The target is a lipocalin-like domain-containing protein from Cytophagales.

Target sequence: MKRTFNTPLHYLASLLLLLSMFTYACGSKEGKVEGVNMLYGTESKMWKTRREEDASGDKVKQSSEQKQEELRFFANGQYVMTSPTESVNGKYTFDQAAKKITLTPDNGNTANTFDVVTLTDDRLTLRSPSGAELQLEAE

Starting minibinder: SVEELRRLAEEAERLIRSGGDEEEIDRLYREVAALAERIGSEEAREIYERLRNDYLMRKFFRNYYIYNQ

Predicted starting complex, target first:
């Protein structure tokens, strides 16, 4: 911050403290987010949907097909999404500090970025920009 | 034609990126798939496959981009 304006020093200190509290309160501390290797385990790990919530936190009913969808992450930075009828391969990046994951389908034009709310050896929760959550569990 | 195929695919991609109407995206996707099959060229296949990958990702994660409208 530049020190070119006549703000009383105690207001600046208070503002900095509030900003620090905001960053702690805004949720890099919510849910456990372990290391990226939890996504892929040894070489790959498969994840299935356990629960979906809309932006209001209400449970979303999943179809039979959605319950069979699988998301697999590989150590080499690739992922595969599958259903009984379709599959998409792509690449992911995981920003550990920002707690964000980006999935980009191979030969596609759209990157899909999610907040990682929880990542442990058997739980993964992704939050979309709209606030909807997908809670997955490791197979 | 490949030119018409490209226009349809670009419109579908635009709707996918902007969070457009799901029914309209589905309709355009089916139209692109059908036209690409009729053309049958390598270029048509490449156009279709790029759209397919983006479309399927949106379908897999639909509740995340959704349905507030």
């Amino acid at each position: 911050m530049k020190r070119t304006f006549n703000t009383p020093l105690h207001y600046l200190a208070s503002l900095l403290l509030l900003l620090s509290m905001f960053t702690y309160a805004c949720g890099s501390k919510e849910g456990k987010v372990e290391g990226v290797n939890m996504l892929y385990g040894t070489e790959s790990k498969m994840w299935k949907t356990r629960r979906e919530e809309d932006a209001s936190g209400d449970k979303v009913k999943q179809s039979s097909e959605q319950k069979q969808e699988e998301l697999r992450f590989f150590a080499n930075g690739q992922y595969v999404m599958t259903s009984p009828t379709e599959s998409v391969n792509g690449k992911y990046t995981f920003d550990q500090a920002a707690k964000k994951i980006t999935l980009t389908p191979d030969n596609g034009n759209t990157a899909n970025t999610f907040d990682v709310v929880t990542l442990t050896d058997d739980r993964l929760t992704l939050r979309s920009p709209s606030g909807a959550e997908l809670q997955l569990e490791a197979e | 034609s490949v030119e018409e195929l490209r226009r349809l695919a670009e419109e579908a991609e635009r709707l996918i990126r902007s969070g457009g109407d799901e029914e309209e995206i589905d309709r355009l996707y089916r139209e692109v798939a059908a036209l690409a099959e009729r053309i049958g060229s390598e270029e048509a296949r490449e156009i279709y496959e790029r759209l397919r990958n983006d479309y399927l990702m949106r379908k897999f994660f639909r509740n995340y981009y959704i349905y507030n409208q």

All structures and binding outcomes described here were predicted computationally, and none was measured.

## Mutant 1: F60→D

Against the parent sequence, here the starting design, F60→D lost heavily on predicted affinity. F60, in the binder's third helix, had rested against target residues E69, M81, T82, S83 and V88. The mutant could not be placed reliably, probably because aspartate removed a broad hydrophobic surface and put a negative charge near E69.

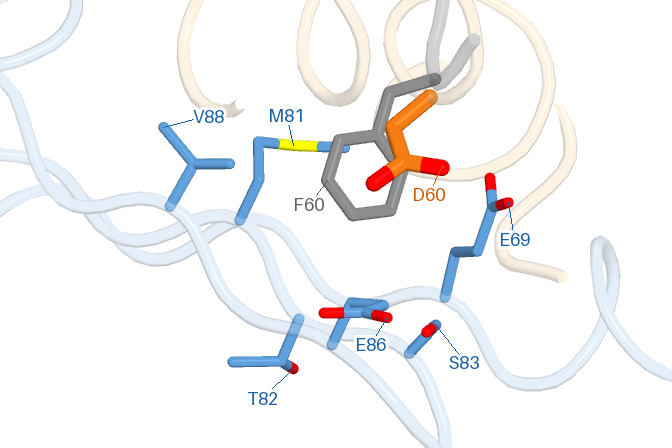
F60→D on the parent's pose, with the old side chain gray, the new one orange and target residues, including E69, M81 and V88, blue. In every panel, a dashed line is a polar contact in that particular model; the description keeps to bonds found in a majority of the models.

## Mutant 2: N63→L

The predicted effect of N63→L on affinity was strongly detrimental. N63, in the binder's loop after helix 3, had touched and hydrogen-bonded to target E52. A leucine side chain cannot make that bond and may have been too much nonpolar bulk beside a carboxylate. No dependable pose emerged.

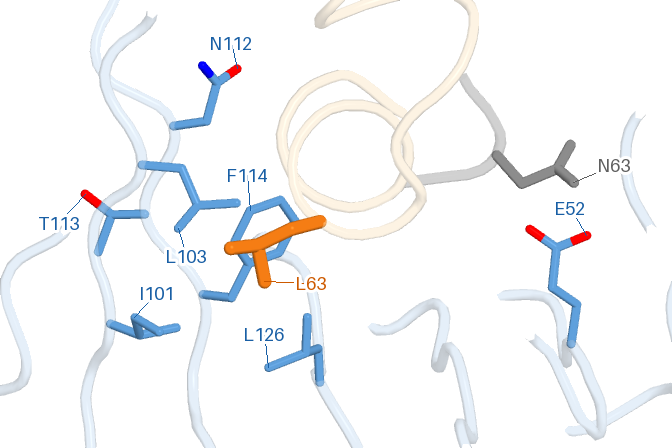
N63→L on the parent's pose, with target E52, N112 and F114.

## Mutant 3: N53→Q and Y64→H

Compared with the parent sequence, N53→Q with Y64→H was predicted to bind far worse. Binder N53, in helix 3, had touched target P105 and bonded to the backbone of D106. The binder's loop residue Y64 had lain against target F114, S128, A132, E133 and L134. Smaller, more polar histidine may have covered that patch poorly, but the pose was uncertain and either mutation could be responsible.

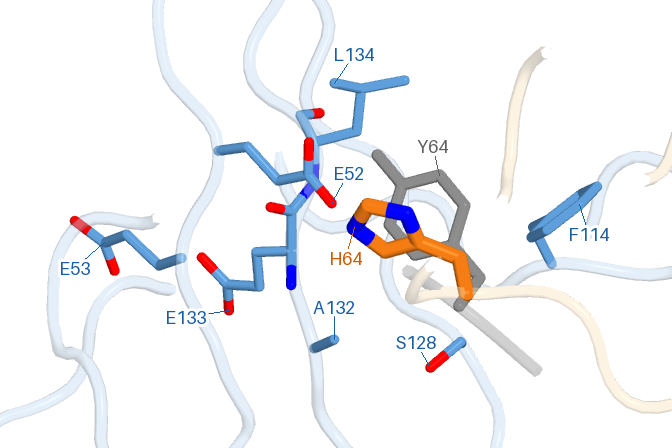
Y64→H with target F114, S128, A132 and L134.

## Mutant 4: R52→L and Y64→E

Modelled binding deteriorated sharply after R52→L and Y64→E. Leucine could not keep helix 3's salt bridge to target E86, while glutamate put a charge where the binder's ring had met target F114 and L134. No convincing complex was found, and the two costs could not be separated.

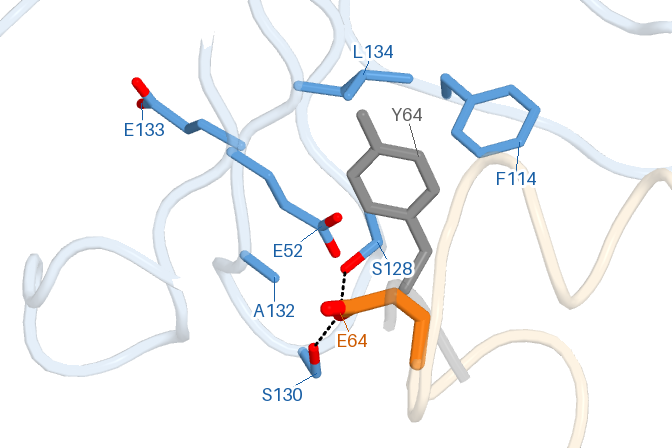
Y64→E with target F114, E133 and L134.

## Mutant 5: Y64→P

Following Y64→P, the complex showed impaired binding in the prediction. Besides packing its ring, binder Y64 had made backbone hydrogen bonds to target S128 and S130. Proline lacks both the aromatic ring and a backbone NH, and it restricts loop shape. Any of these might explain why its pose was unreliable.

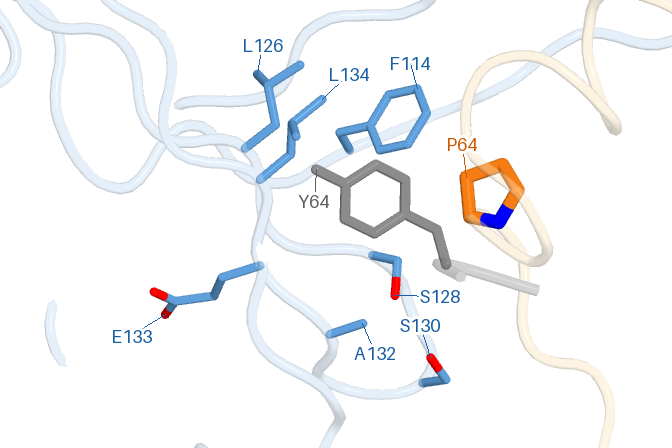
Y64→P on the parent's pose, with target F114, S128 and S130.

## Mutant 6: D54→L

D54→L lost to the parent sequence on computed affinity. The binder's D54, in helix 3, had sat against the target's G108–T110 loop and hydrogen-bonded to the backbone of N109 and T110. Aspartate suits exposed backbone amides, which leucine presumably left unsatisfied. The mutant's placement was uncertain.

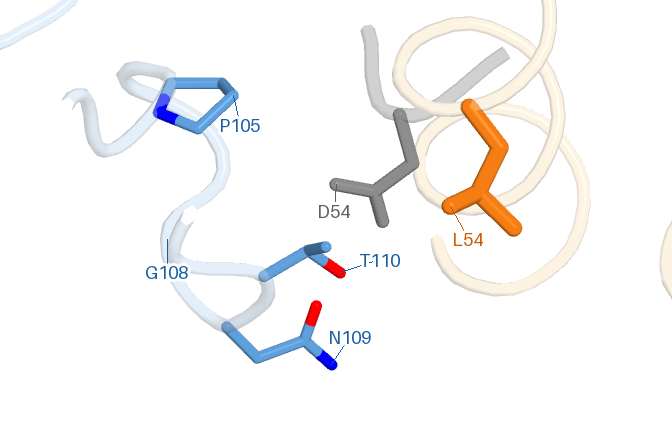
D54→L with target G108, N109 and T110.

## Mutant 7: M57→Y

The expected effect of M57→Y on affinity was severely detrimental. Binder M57 had reached from helix 3 to target Y79, V88, L103, P105 and N112. Flexible methionine can adapt to such a largely hydrophobic site, whereas a rigid tyrosine ring may not have fitted. There was no trustworthy pose to confirm this.

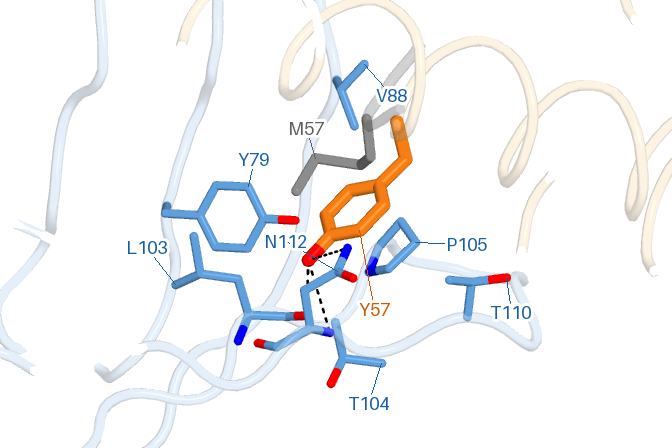
M57→Y with target Y79, V88, L103 and N112.

## Mutant 8: N63→A

Set beside the parent sequence, N63→A came out better in predicted binding. Binder A63 still hydrogen-bonded to target E52, now through its backbone, and the pose shifted. Binder Y29 gained packing and a hydrogen bond with target E86, and binder L56 reached target S87. Lost were the binder's R52 salt bridge, its N53 bond to target D106 and its D54 contact with target G108.

Unlike leucine, alanine may have been small enough to let the binder settle differently. This mutant became the parent sequence.

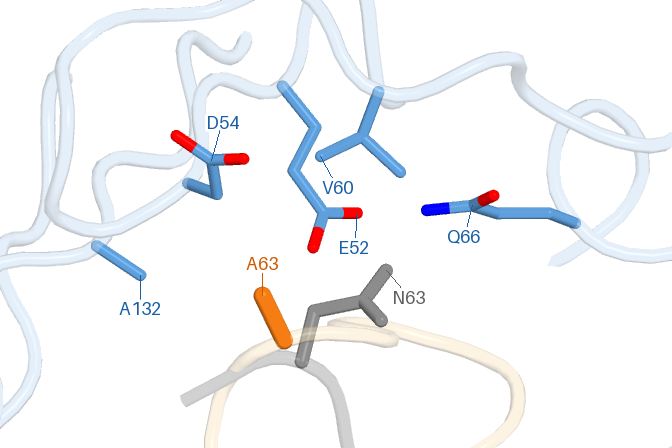
N63→A with target E52, D54 and V60.

## Mutant 9: L56→V

Predicted binding improved after L56→V. In the binder's helix 3, valine kept leucine's contacts with target M81, E86 and V88 but gave up S87, and binder F60 lost a backbone hydrogen bond to target E69. These losses do not explain the gain, though a shorter side chain may have fitted more easily. The mutation was carried forward alongside N63→A.

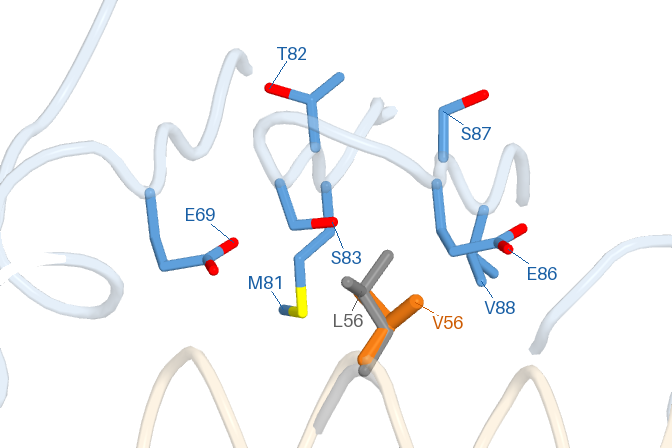
L56→V with target M81, E86, S87 and V88.

## Mutant 10: A63→V

Following A63→V, the modelled complex showed greatly impaired binding. Alanine had bonded through its backbone to target E52 and touched target D54. Valine instead pressed against target E52, A132, E133 and L134, with a backbone bond to S128. The pose shifted, restoring the binder's R52 salt bridge but moving binder M57 from target M81 to P105. Together with the leucine result, this suggested that position 63 poorly tolerates hydrophobic side chains larger than alanine.

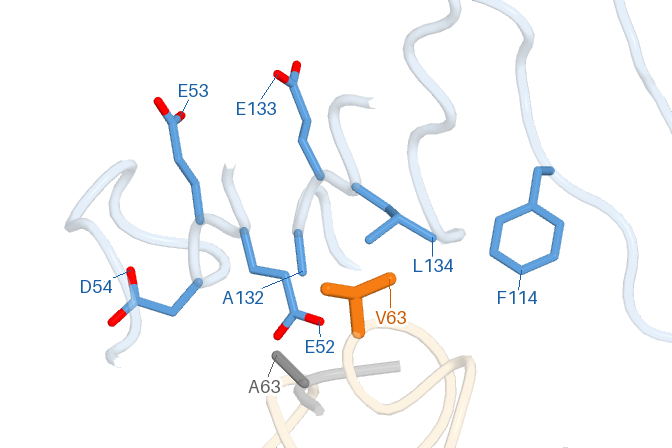
A63→V with target E52, A132, E133 and L134.

## Mutant 11: Y29→F and R58→F

Against the parent sequence, Y29→F with R58→F won on predicted affinity. In helix 2, binder F29 still leaned on target E86 but lacked tyrosine's hydrogen bond, and binder Y48 now supplied one to E86. Position 58, in helix 3, made no lasting target contact before or after. The contacts offered no clear explanation, and neither mutation was tested alone. Both joined the parent sequence.

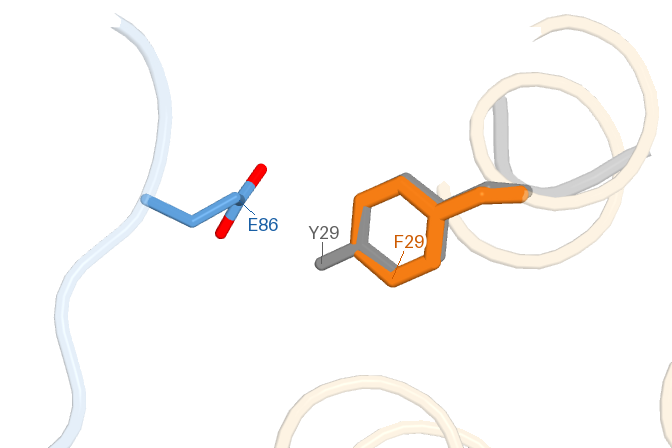
Y29→F with target E86.

## Mutant 12: F29→A and V56→Y

Together, F29→A and V56→Y were highly detrimental to computed affinity. Binder A29 no longer reached target E86, while binder Y56 kept target E86 and V88 but lost M81. Binder Y55 also left E86, although R52 regained its salt bridge there. Removing one ring, crowding in another, or both could have been responsible.

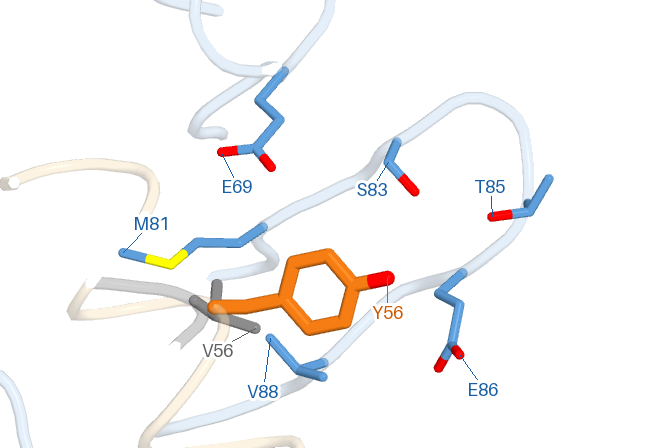
V56→Y with target M81, E86 and V88.

## Mutant 13: E49→L

E49→L was roughly equivalent to the parent sequence in predicted binding. Either side chain at this helix 3 position lay against target N107, suggesting that the contact did not depend on charge. Binder K59 also picked up a contact with target S83, without evident benefit. The mutation was not kept.

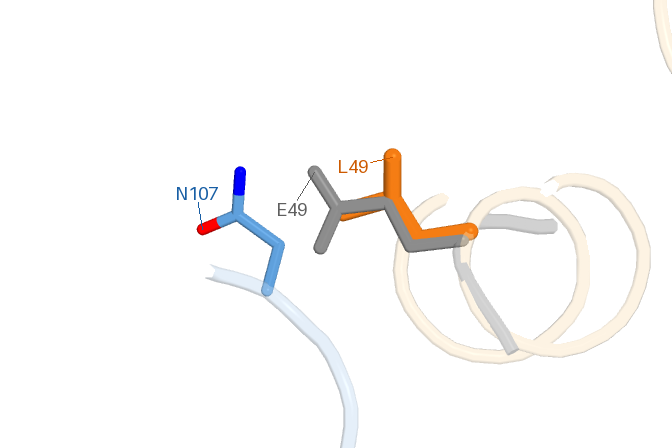
E49→L with target N107.

## Mutant 14: E22→D and Y55→H

Expected binding remained comparable after E22→D and Y55→H. Binder E22, in helix 2, had sat near the like-charged target E65, whereas D22 only grazed target S63. In helix 3, H55 kept little of tyrosine's contact with target E86, and binder Y48 lost its hydrogen bond there. Reduced repulsion may have offset weaker packing, or neither mattered much. The parent sequence stayed unchanged.

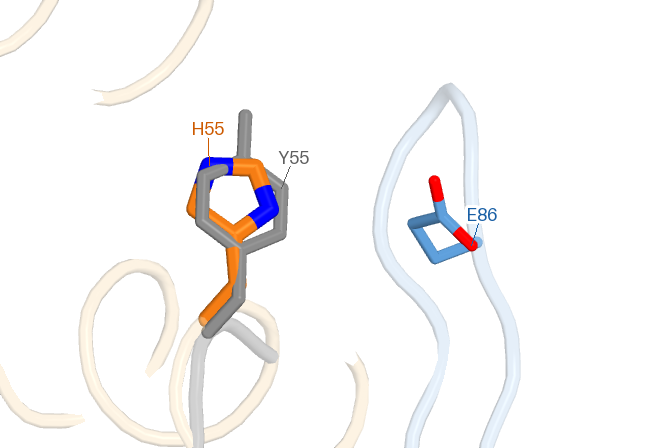
Y55→H with target E86.

## Mutant 15: M57→A

Following M57→A, the complex showed severely impaired predicted binding. In the parent sequence, binder M57 now nestled against target M81, N112 and F114. Alanine probably left a gap, and the mutant had no well-defined pose. Since tyrosine had also fared badly, methionine's combination of reach and flexibility appeared to matter.

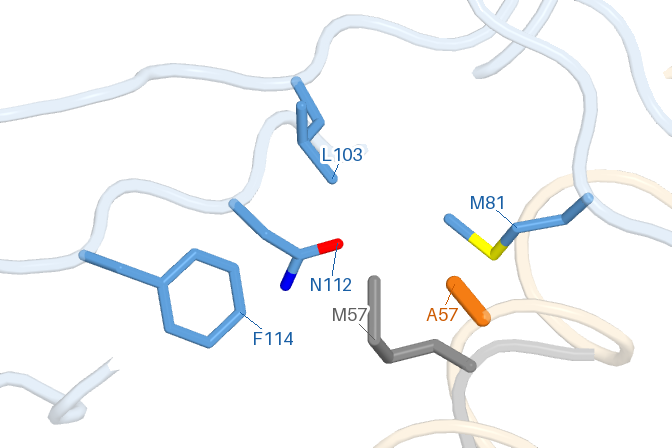
M57→A with target M81, N112 and F114.

## Mutant 16: D26→M

D26→M lost to the parent sequence by a wide margin on modelled affinity. Binder D26, in helix 2, had been close to target E65, so removing its charge might have eased repulsion. Yet the mutant could not be positioned with confidence, a result the contacts do not explain.

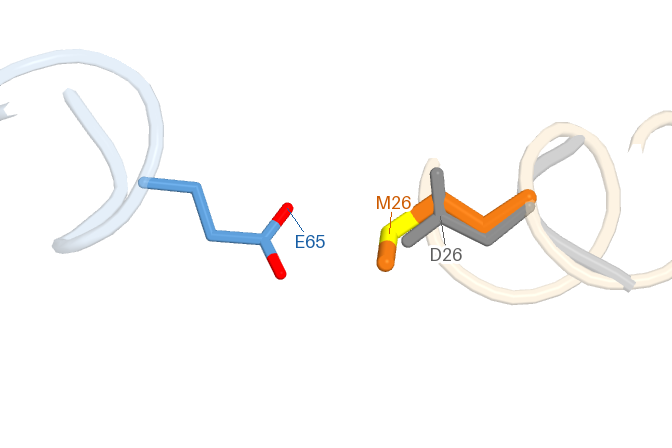
D26→M on the parent's pose, with target E65.

## Mutant 17: F60→L and Y65→V

The combined effect of F60→L and Y65→V on predicted affinity was detrimental. Binder F60 had spanned target T49, E69, E70, L71, M81, L134 and L136, of which leucine kept only M81 and L134. In the binder's loop, V65 lost tyrosine's hydrogen bond to target N112. Binder Y64 switched its bond from target T113 to N112, and binder I66 lost its backbone bond to target S130. Reduced packing and a rearranged loop were both plausible causes.

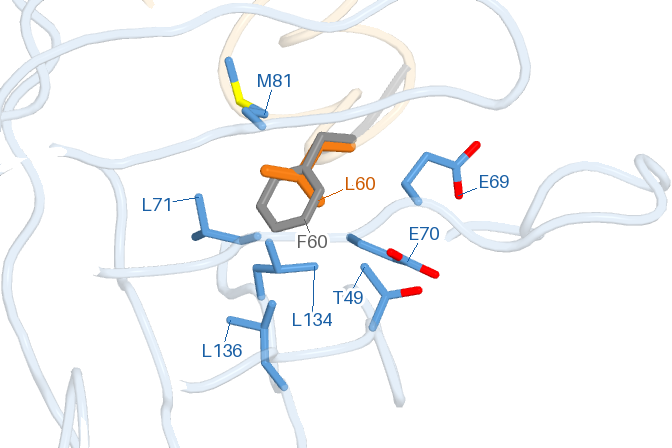
F60→L with target T49, L71, M81, L134 and L136.

## The final design

The best design was mutant 11, carrying Y29→F, L56→V, R58→F and N63→A. It was predicted to bind far better than the start, with a confidently modelled interface.

Final sequence: SVEELRRLAEEAERLIRSGGDEEEIDRLFREVAALAERIGSEEAREIYERLRNDYVMFKFFRAYYIYNQ

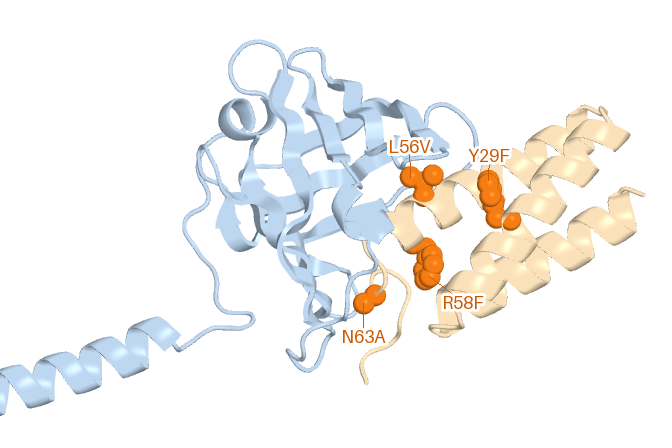
The final complex, with the target pale blue, the binder pale orange and side chains that differ from the start as orange spheres.

## What this target wants from a binder

The predictions favor a hydrophobic core at the end of helix 3 and in the following loop. Compact valine suits binder position 56, against target M81 and V88, and flexible methionine suits 57, against target M81 and F114. Phenylalanine at 60 covers the target's L71, L134 and L136, while tyrosine at 64 meets its F114 and P129. Binder F61 also packs broadly, though it was never varied. At 63, alanine is favored, with its backbone bonding to target E52.

Around this core, the favored design sets binder F29, Y48 and Y55 against target E86, without needing a salt bridge there. It keeps the aspartates at binder positions 26 and 54, where hydrophobic replacements were predicted to weaken binding, while position 49 tolerates leucine. The predictions argue against aspartate at 60, proline at 64, alanine or tyrosine at 57, and branched hydrophobic side chains at 63.